Biochemist: Which surface of the target, a nuclear transport factor 2 family protein, does this minibinder cover?

Structural biologist: It covers a helix and the neighbouring strands and loops, mainly using its own first helix. The structures and the effects on binding are all computed by a model, not measured.

Biochemist: Here is the target: MTTAERPITESRIREFFDACNAGDVDAIASFFTHDAVYYGSLGPDDDGTAYRGVDEVRAGMAAFLGNYRDAHYSDVSVHVLGDRGFATWTFSGVPPSGEPFRYRGVDILEFAGNLIKKKDAFRKERTEPTGR

And the starting binder, our first reference: QNPYAKISPDVSEDLARKLIEPNLDEIQYFIGKVPVSEELIDKAVEYWKENGGITAEELYELAMEYVEEKEREAQ

The two are predicted to dock like this:
Amino acid sequence: MTTAERPITESRIREFFDACNAGDVDAIASFFTHDAVYYGSLGPDDDGTAYRGVDEVRAGMAAFLGNYRDAHYSDVSVHVLGDRGFATWTFSGVPPSGEPFRYRGVDILEFAGNLIKKKDAFRKERTEPTGR
Amino acid sequence: QNPYAKISPDVSEDLARKLIEPNLDEIQYFIGKVPVSEELIDKAVEYWKENGGITAEELYELAMEYVEEKEREAQ
Repeated sequence: MTTAERPITESRIREFFDACNAGDVDAIASFFTHDAVYYGSLGPDDDGTAYRGVDEVRAGMAAFLGNYRDAHYSDVSVHVLGDRGFATWTFSGVPPSGEPFRYRGVDILEFAGNLIKKKDAFRKERTEPTGR
Repeated sequence: QNPYAKISPDVSEDLARKLIEPNLDEIQYFIGKVPVSEELIDKAVEYWKENGGITAEELYELAMEYVEEKEREAQ
């Protein structure tokens, strides 16, 4: 049976965040379709920085997580409705500037079968992301 | 877990540039004064070529040097 015949589940999306928390770039990439797109929550364009195709998605996710020591998604809440869904979370880590931070965010998701076709990331902007 | 991932020297220059820019955006987000310009991106790509890649910590140091230079030029 093809991946298009297995619908996405909440449990599958939680496994994706587990792979992110493990820093397992190959596992992260395996959750995406070959033609997937990832829109970062920062970047110069209306959609942030766009990574198109699974190879760029892999590199973009790795680079994002690699900005931080102890990069971690917590409080993950996943909602799936057919081929669409979203996940809310708290992201935390230690950037090169030194002080630990955390912010809340959301991924708006589109699926093809049990794979992610689009991951559109948004962060709640903090006026002071570090330094309490 | 590696504390800061290296942008590999083995990717194309086009992909390296595409990875460098959003890493600079992350640095700007935390310190608030990095002008993420083509000049800074070019400096980071040059470093990436010359040094067999670039880490987020090295990119941070380049960005801070650039900011200091631009602040001096503006005074």

What happens with the binder swaps Y4F, L19K and E26K?

Structural biologist: They are expected to hurt badly, and the variant cannot be placed reliably. In the reference, binder L19 lies against target Y51, A59 and A63, while binder E26 forms a salt bridge with target R123. Lysine plausibly suits neither setting.

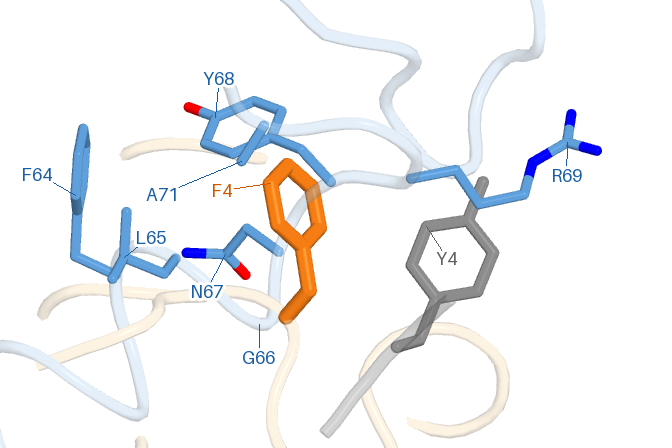
Y4F, overlaid on the earlier design's pose near target N67, Y68 and R69, with the old side chain gray, the new one orange and target residues blue. Throughout, dashed lines are the polar contacts of just the one model drawn; the text goes by what most predictions agree on, which may be fewer bonds.

Biochemist: How about E21G and E26L, in helix 1?

Structural biologist: This variant is less likely to bind, by the model, and its position is uncertain. Glycine removes the side chain that meets target P44, and leucine cannot reproduce glutamate's polar bonds to target Y68 and R123.

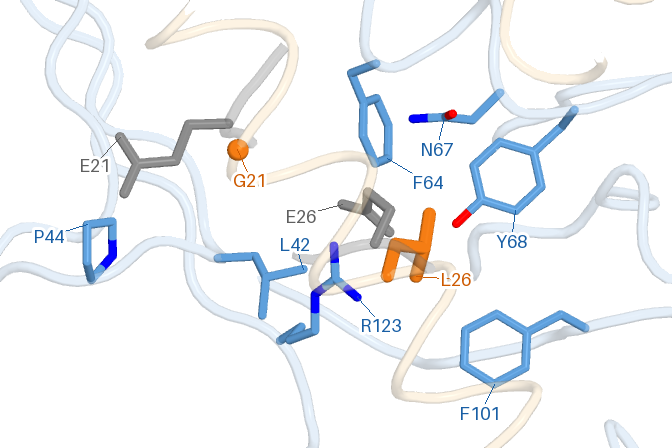
E26L and E21G, with target P44, Y68 and R123.

Biochemist: And E21Q with D25Y, on the same helix?

Structural biologist: The pair is predicted to stabilize the complex, and this variant becomes the reference. Glutamine still meets target P44, while tyrosine extends the contact with target L42 to G43. An aromatic ring may suit that nonpolar loop better than aspartate, though neither swap is tested alone.

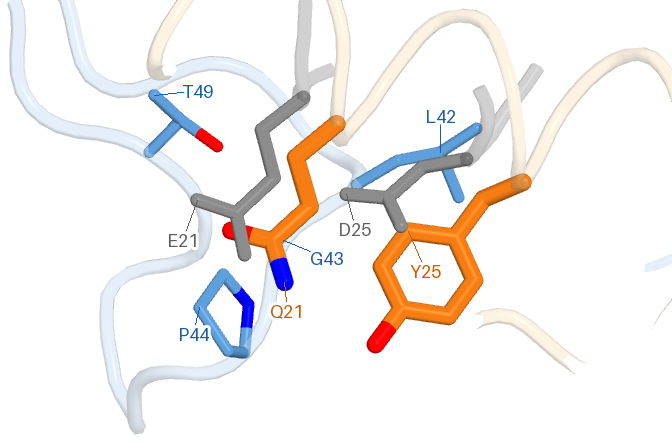
D25Y and E21Q beside target L42, G43 and P44.

Biochemist: What do I7H and Y60H do?

Structural biologist: They are expected to hurt. Binder loop position 7 has no steady contact either way, and histidine at 60, in helix 3, still meets target P96 and S97. Binder P3 and Y4 lose some contacts, so the effect may be indirect.

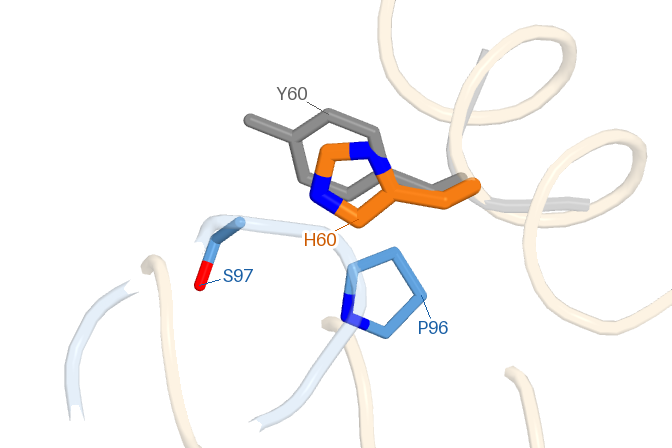
Y60H beside target P96 and S97.

Biochemist: What about P3D in the opening loop and A56D in helix 3?

Structural biologist: Binding becomes far less likely, by the model. Binder position 3 loses target R69, and binder L19 loses target A63. The aspartate at 56 gains a hydrogen bond to the backbone of target N67, which may not repay the cost of taking a charge out of water.

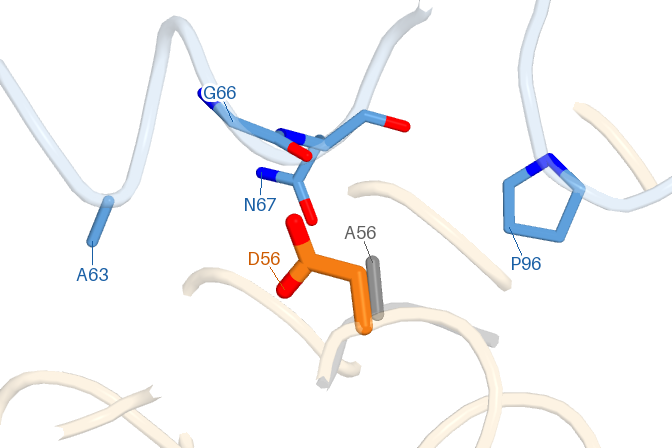
A56D near target G66, N67 and P96.

Biochemist: Suppose the swaps are Y4N, I7L and Y29W?

Structural biologist: They are predicted to destabilize the complex. Binder Y4 nestles between target N67 to R69 and P95 to P96, and asparagine keeps none of that, a likely cost. Binder position 29 trades target R126 for F101 and Y103, while position 7 stays off the interface.

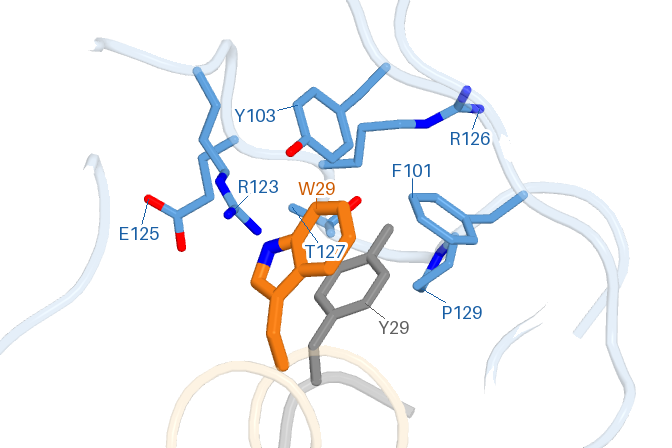
Y29W with target F101, Y103 and R126.

Biochemist: And Y4F, A5V and K18R?

Structural biologist: This combination is expected to hurt. Phenylalanine keeps the ring contacts but loses hydrogen bonds to target R69, V94 and P95, and binder position 5 loses its backbone bond to target G66. Arginine preserves the salt bridge to target E56, so the lost hydrogen bonds seem the likelier cause.

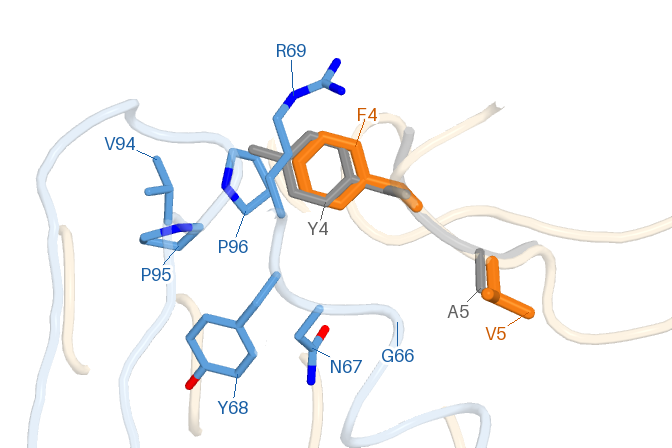
Y4F and A5V near target G66, R69, V94 and P95.

Biochemist: How does K18V with F30L fare?

Structural biologist: It is predicted to destabilize the complex greatly. Valine still touches target Y51 but gives up lysine's salt bridge to target E56 and hydrogen bond to the A50 backbone. Leucine keeps target P95 and F101 but loses Y68. Either swap could contribute.

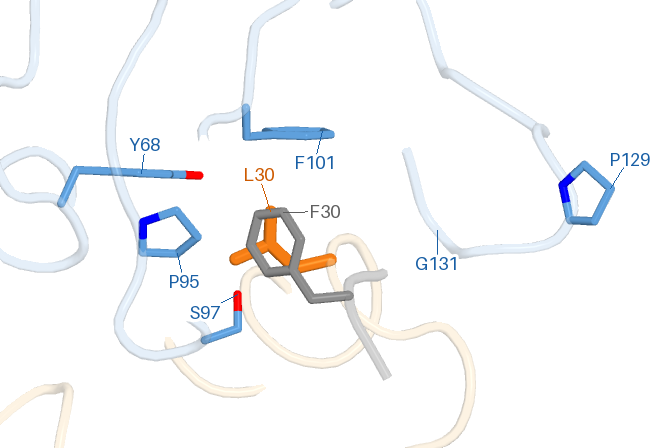
F30L beside target Y68, P95 and F101.

Biochemist: What about F30W and I31V, at the end of helix 1?

Structural biologist: This variant is far more likely to bind, by the model, and becomes the reference. Tryptophan keeps phenylalanine's contacts, adds target N67 and P96, and hydrogen-bonds to target Y68. Valine only grazes target S97. The larger ring is a tempting explanation, but the swaps come together.

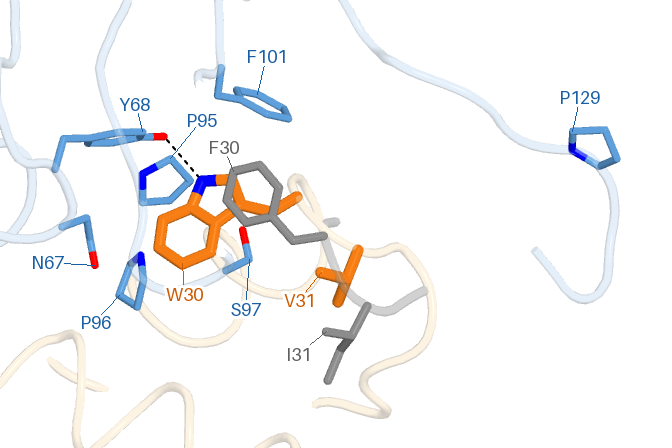
F30W and I31V with target Y68, P95, S97 and F101.

Biochemist: And L19A with Y60F?

Structural biologist: Together they are expected to hurt severely. Alanine loses target A59 and only brushes Y51 and A63, whereas phenylalanine retains target P96 and S97. Shrinking the leucine probably leaves a hydrophobic patch poorly filled.

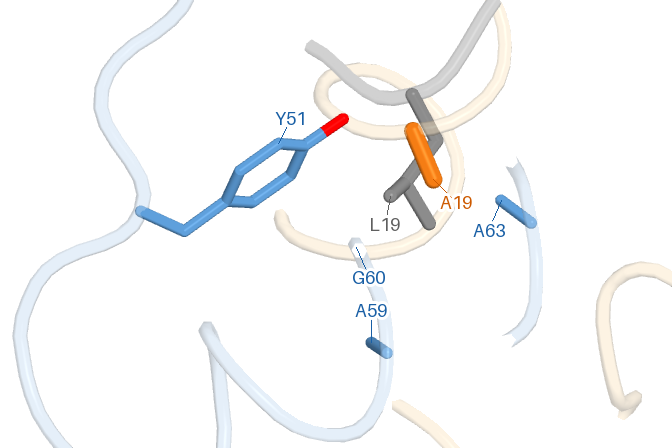
L19A facing target Y51, A59 and A63.

Biochemist: What comes of Y25R, G32A and E57R?

Structural biologist: By the model, the variant is much less likely to bind. Binder position 25 keeps target L42 but loses G43, and binder N23 loses its hydrogen bond to the backbone of target A63. Binder position 57 still meets target P96, and 32 stays clear. These modest changes hardly explain so large a drop.

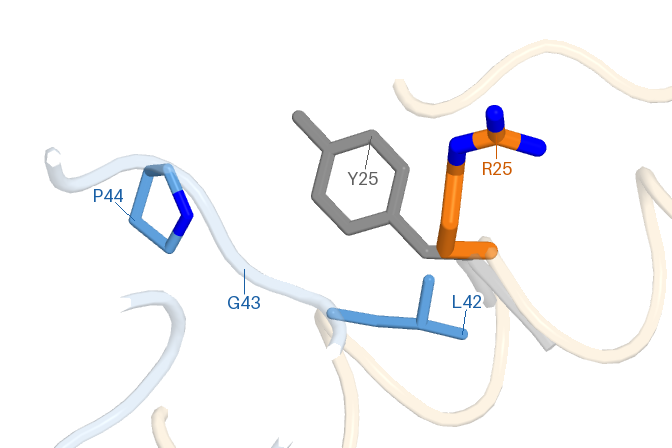
Y25R beside target L42, G43 and P44.

Biochemist: How about L15F and Y25F?

Structural biologist: Predicted binding is essentially unchanged, so the reference stays. Binder F25 covers target L42 and G43 as tyrosine does, suggesting the hydroxyl is dispensable. Binder F15 reaches beyond target E56 to Y51 and A59, with no evident net benefit.

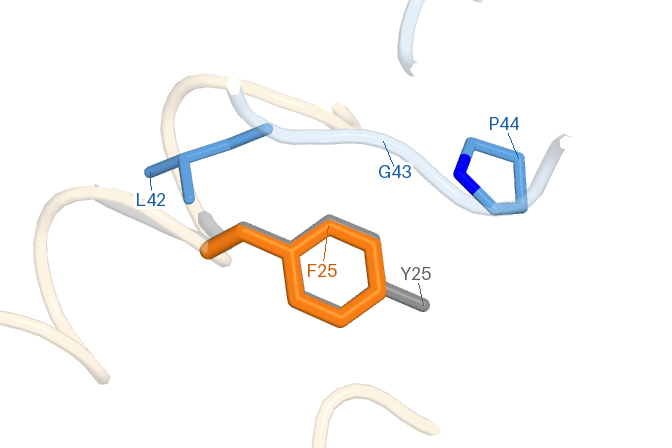
Y25F beside target L42, G43 and P44.

Biochemist: And Y25W, V31A and K33L?

Structural biologist: These are predicted to destabilize the complex. The new tryptophan misses target G43, while binder positions 31 and 33 come near target R132. Binder W30 also loses its hydrogen bond to target Y68, so the helix end may sit less well.

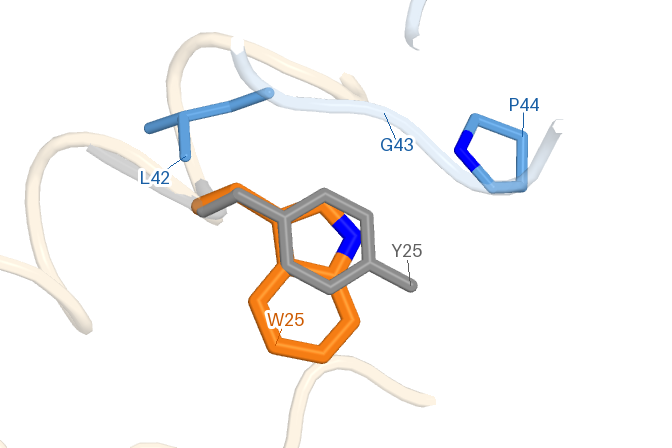
Y25W beside target L42, G43 and P44.

Biochemist: What do N2Y, L15A and E26D do?

Structural biologist: They are expected to hurt a great deal. Binder position 2 moves from target R69 to G23, and alanine loses target E56. Aspartate keeps the salt bridge to target R123 but no longer reaches F64, hinting that length matters as well as charge.

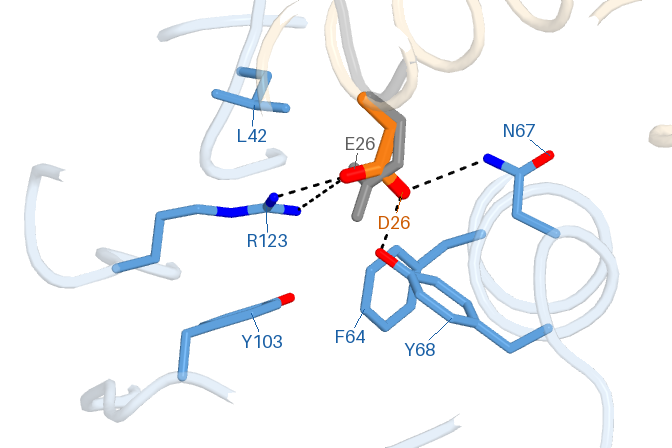
E26D with target F64, Y68 and R123.

Biochemist: What about D10N, P22G and W30I?

Structural biologist: They are expected to help, and all three enter the reference. Isoleucine holds target Y68, P95 and F101 without tryptophan's hydrogen bond. Glycine only skims target T49 and Y51, and binder position 10 stays off the interface. Binder K18 and N23 gain contacts, so removing proline may let the helix settle differently.

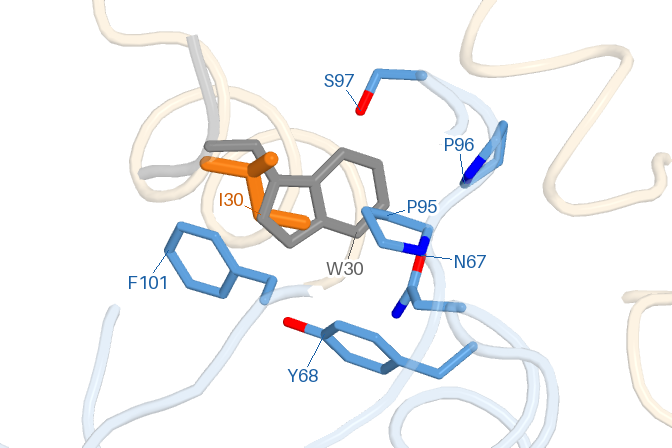
W30I beside target Y68, P95 and F101.

Biochemist: And E26L with A56R?

Structural biologist: The pair is predicted to destabilize the complex sharply, leaving no trustworthy bound arrangement. Leucine again removes the group that bonds to target Y68 and R123. Arginine may also crowd target G66, N67 and P96, which alanine just brushes.

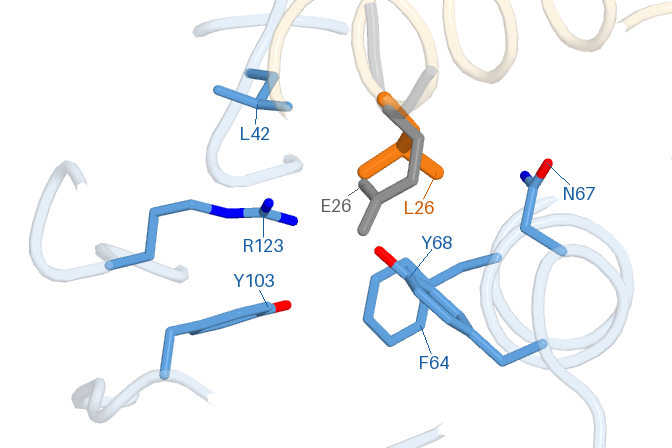
E26L with target F64, Y68 and R123.

Biochemist: How do N23F and I30W fare?

Structural biologist: The model makes this variant far less likely to bind. Phenylalanine remains against target A63 and N67 but loses asparagine's hydrogen bonds to them. Tryptophan regains its bond to target Y68, while binder Y29 loses target Y103 and K124. An earlier reference accommodates W30, so N23F is the stronger suspect.

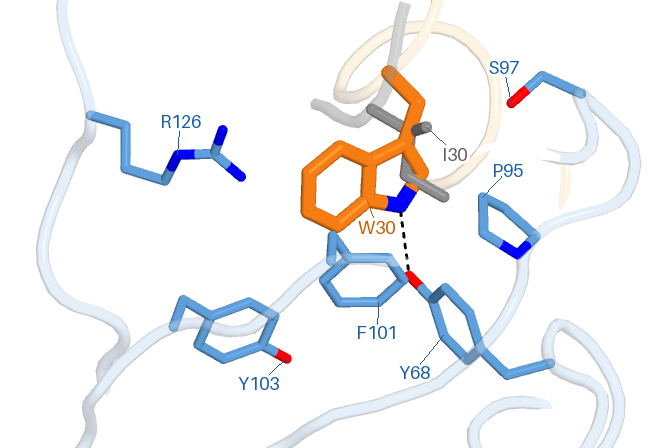
I30W near target Y68, F101 and Y103.

Biochemist: And G22S with N23S?

Structural biologist: They are expected to make little difference, and the reference stands. Binder S22 skims target T49 and Y51 as glycine does. Binder S23 loses target A63 but keeps a hydrogen bond to N67, so a small polar side chain may suffice.

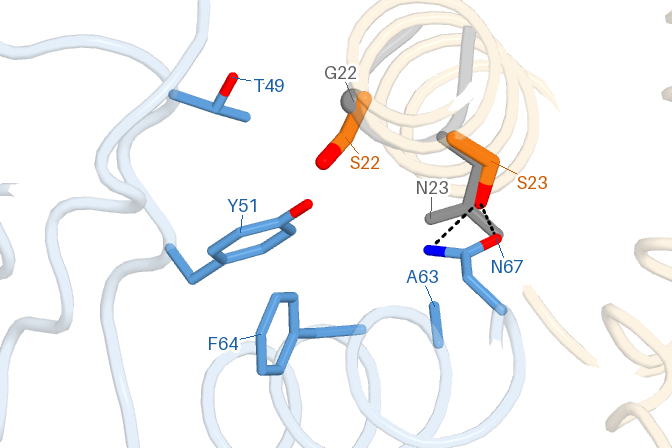
N23S and G22S near target T49, Y51, A63 and N67.

Biochemist: What about A5L and E26Q?

Structural biologist: Binding is less likely, by the model. Leucine gains contact with target A62 and G66, but glutamine loses target Y68 and replaces the R123 salt bridge with a hydrogen bond. The missing charge is a plausible cause.

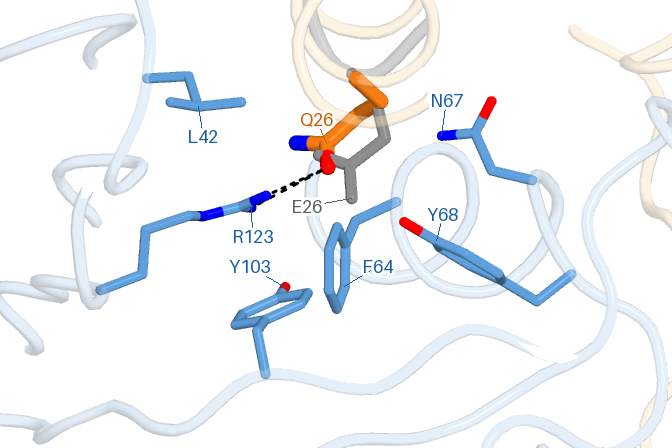
E26Q with target F64, Y68 and R123.

Biochemist: Which design comes out best overall?

Structural biologist: The one carrying D10N, E21Q, P22G, D25Y, F30I and I31V, which the model finds far more likely to bind than the start.

Its sequence is: QNPYAKISPNVSEDLARKLIQGNLYEIQYIVGKVPVSEELIDKAVEYWKENGGITAEELYELAMEYVEEKEREAQ

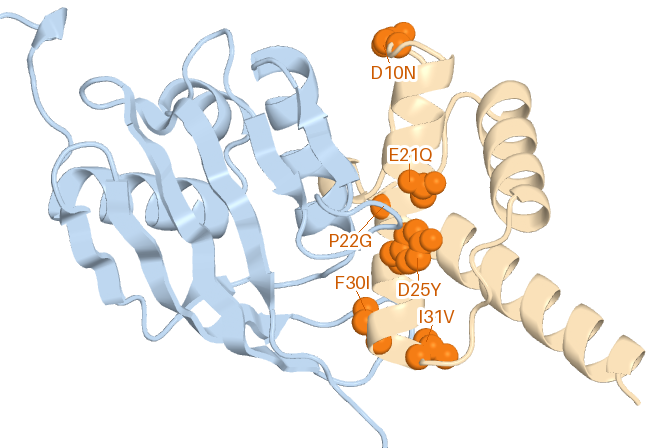
The final complex, with the target pale blue, the binder pale orange and side chains that differ from the start as orange spheres.

Biochemist: So what does this target want from a binder?

Structural biologist: The predictions favor an interface carried by helix 1, though grouped swaps make each preference an inference. Its polar anchors are binder E26, paired with target R123 and Y68, a positive residue at 18 facing target E56, and a small hydrogen-bonding residue at 23 for target N67. Every variant replacing E26 is predicted to do worse.

For packing, they favor binder L19 against target Y51, A59 and A63, tyrosine or phenylalanine at 25 over target L42 and G43, and isoleucine or tryptophan at 30, depending on its neighbours, against target Y68, P95 and F101. Binder Y29 covers target F101 and Y103, and binder Y60 covers target P96 and S97. Binder Y4 seems worth keeping, although it is not among the final design's steady contacts.

The predictions argue against shrinking or charging position 19, putting valine at 18 or a bulky ring at 23, and adding charge at 56.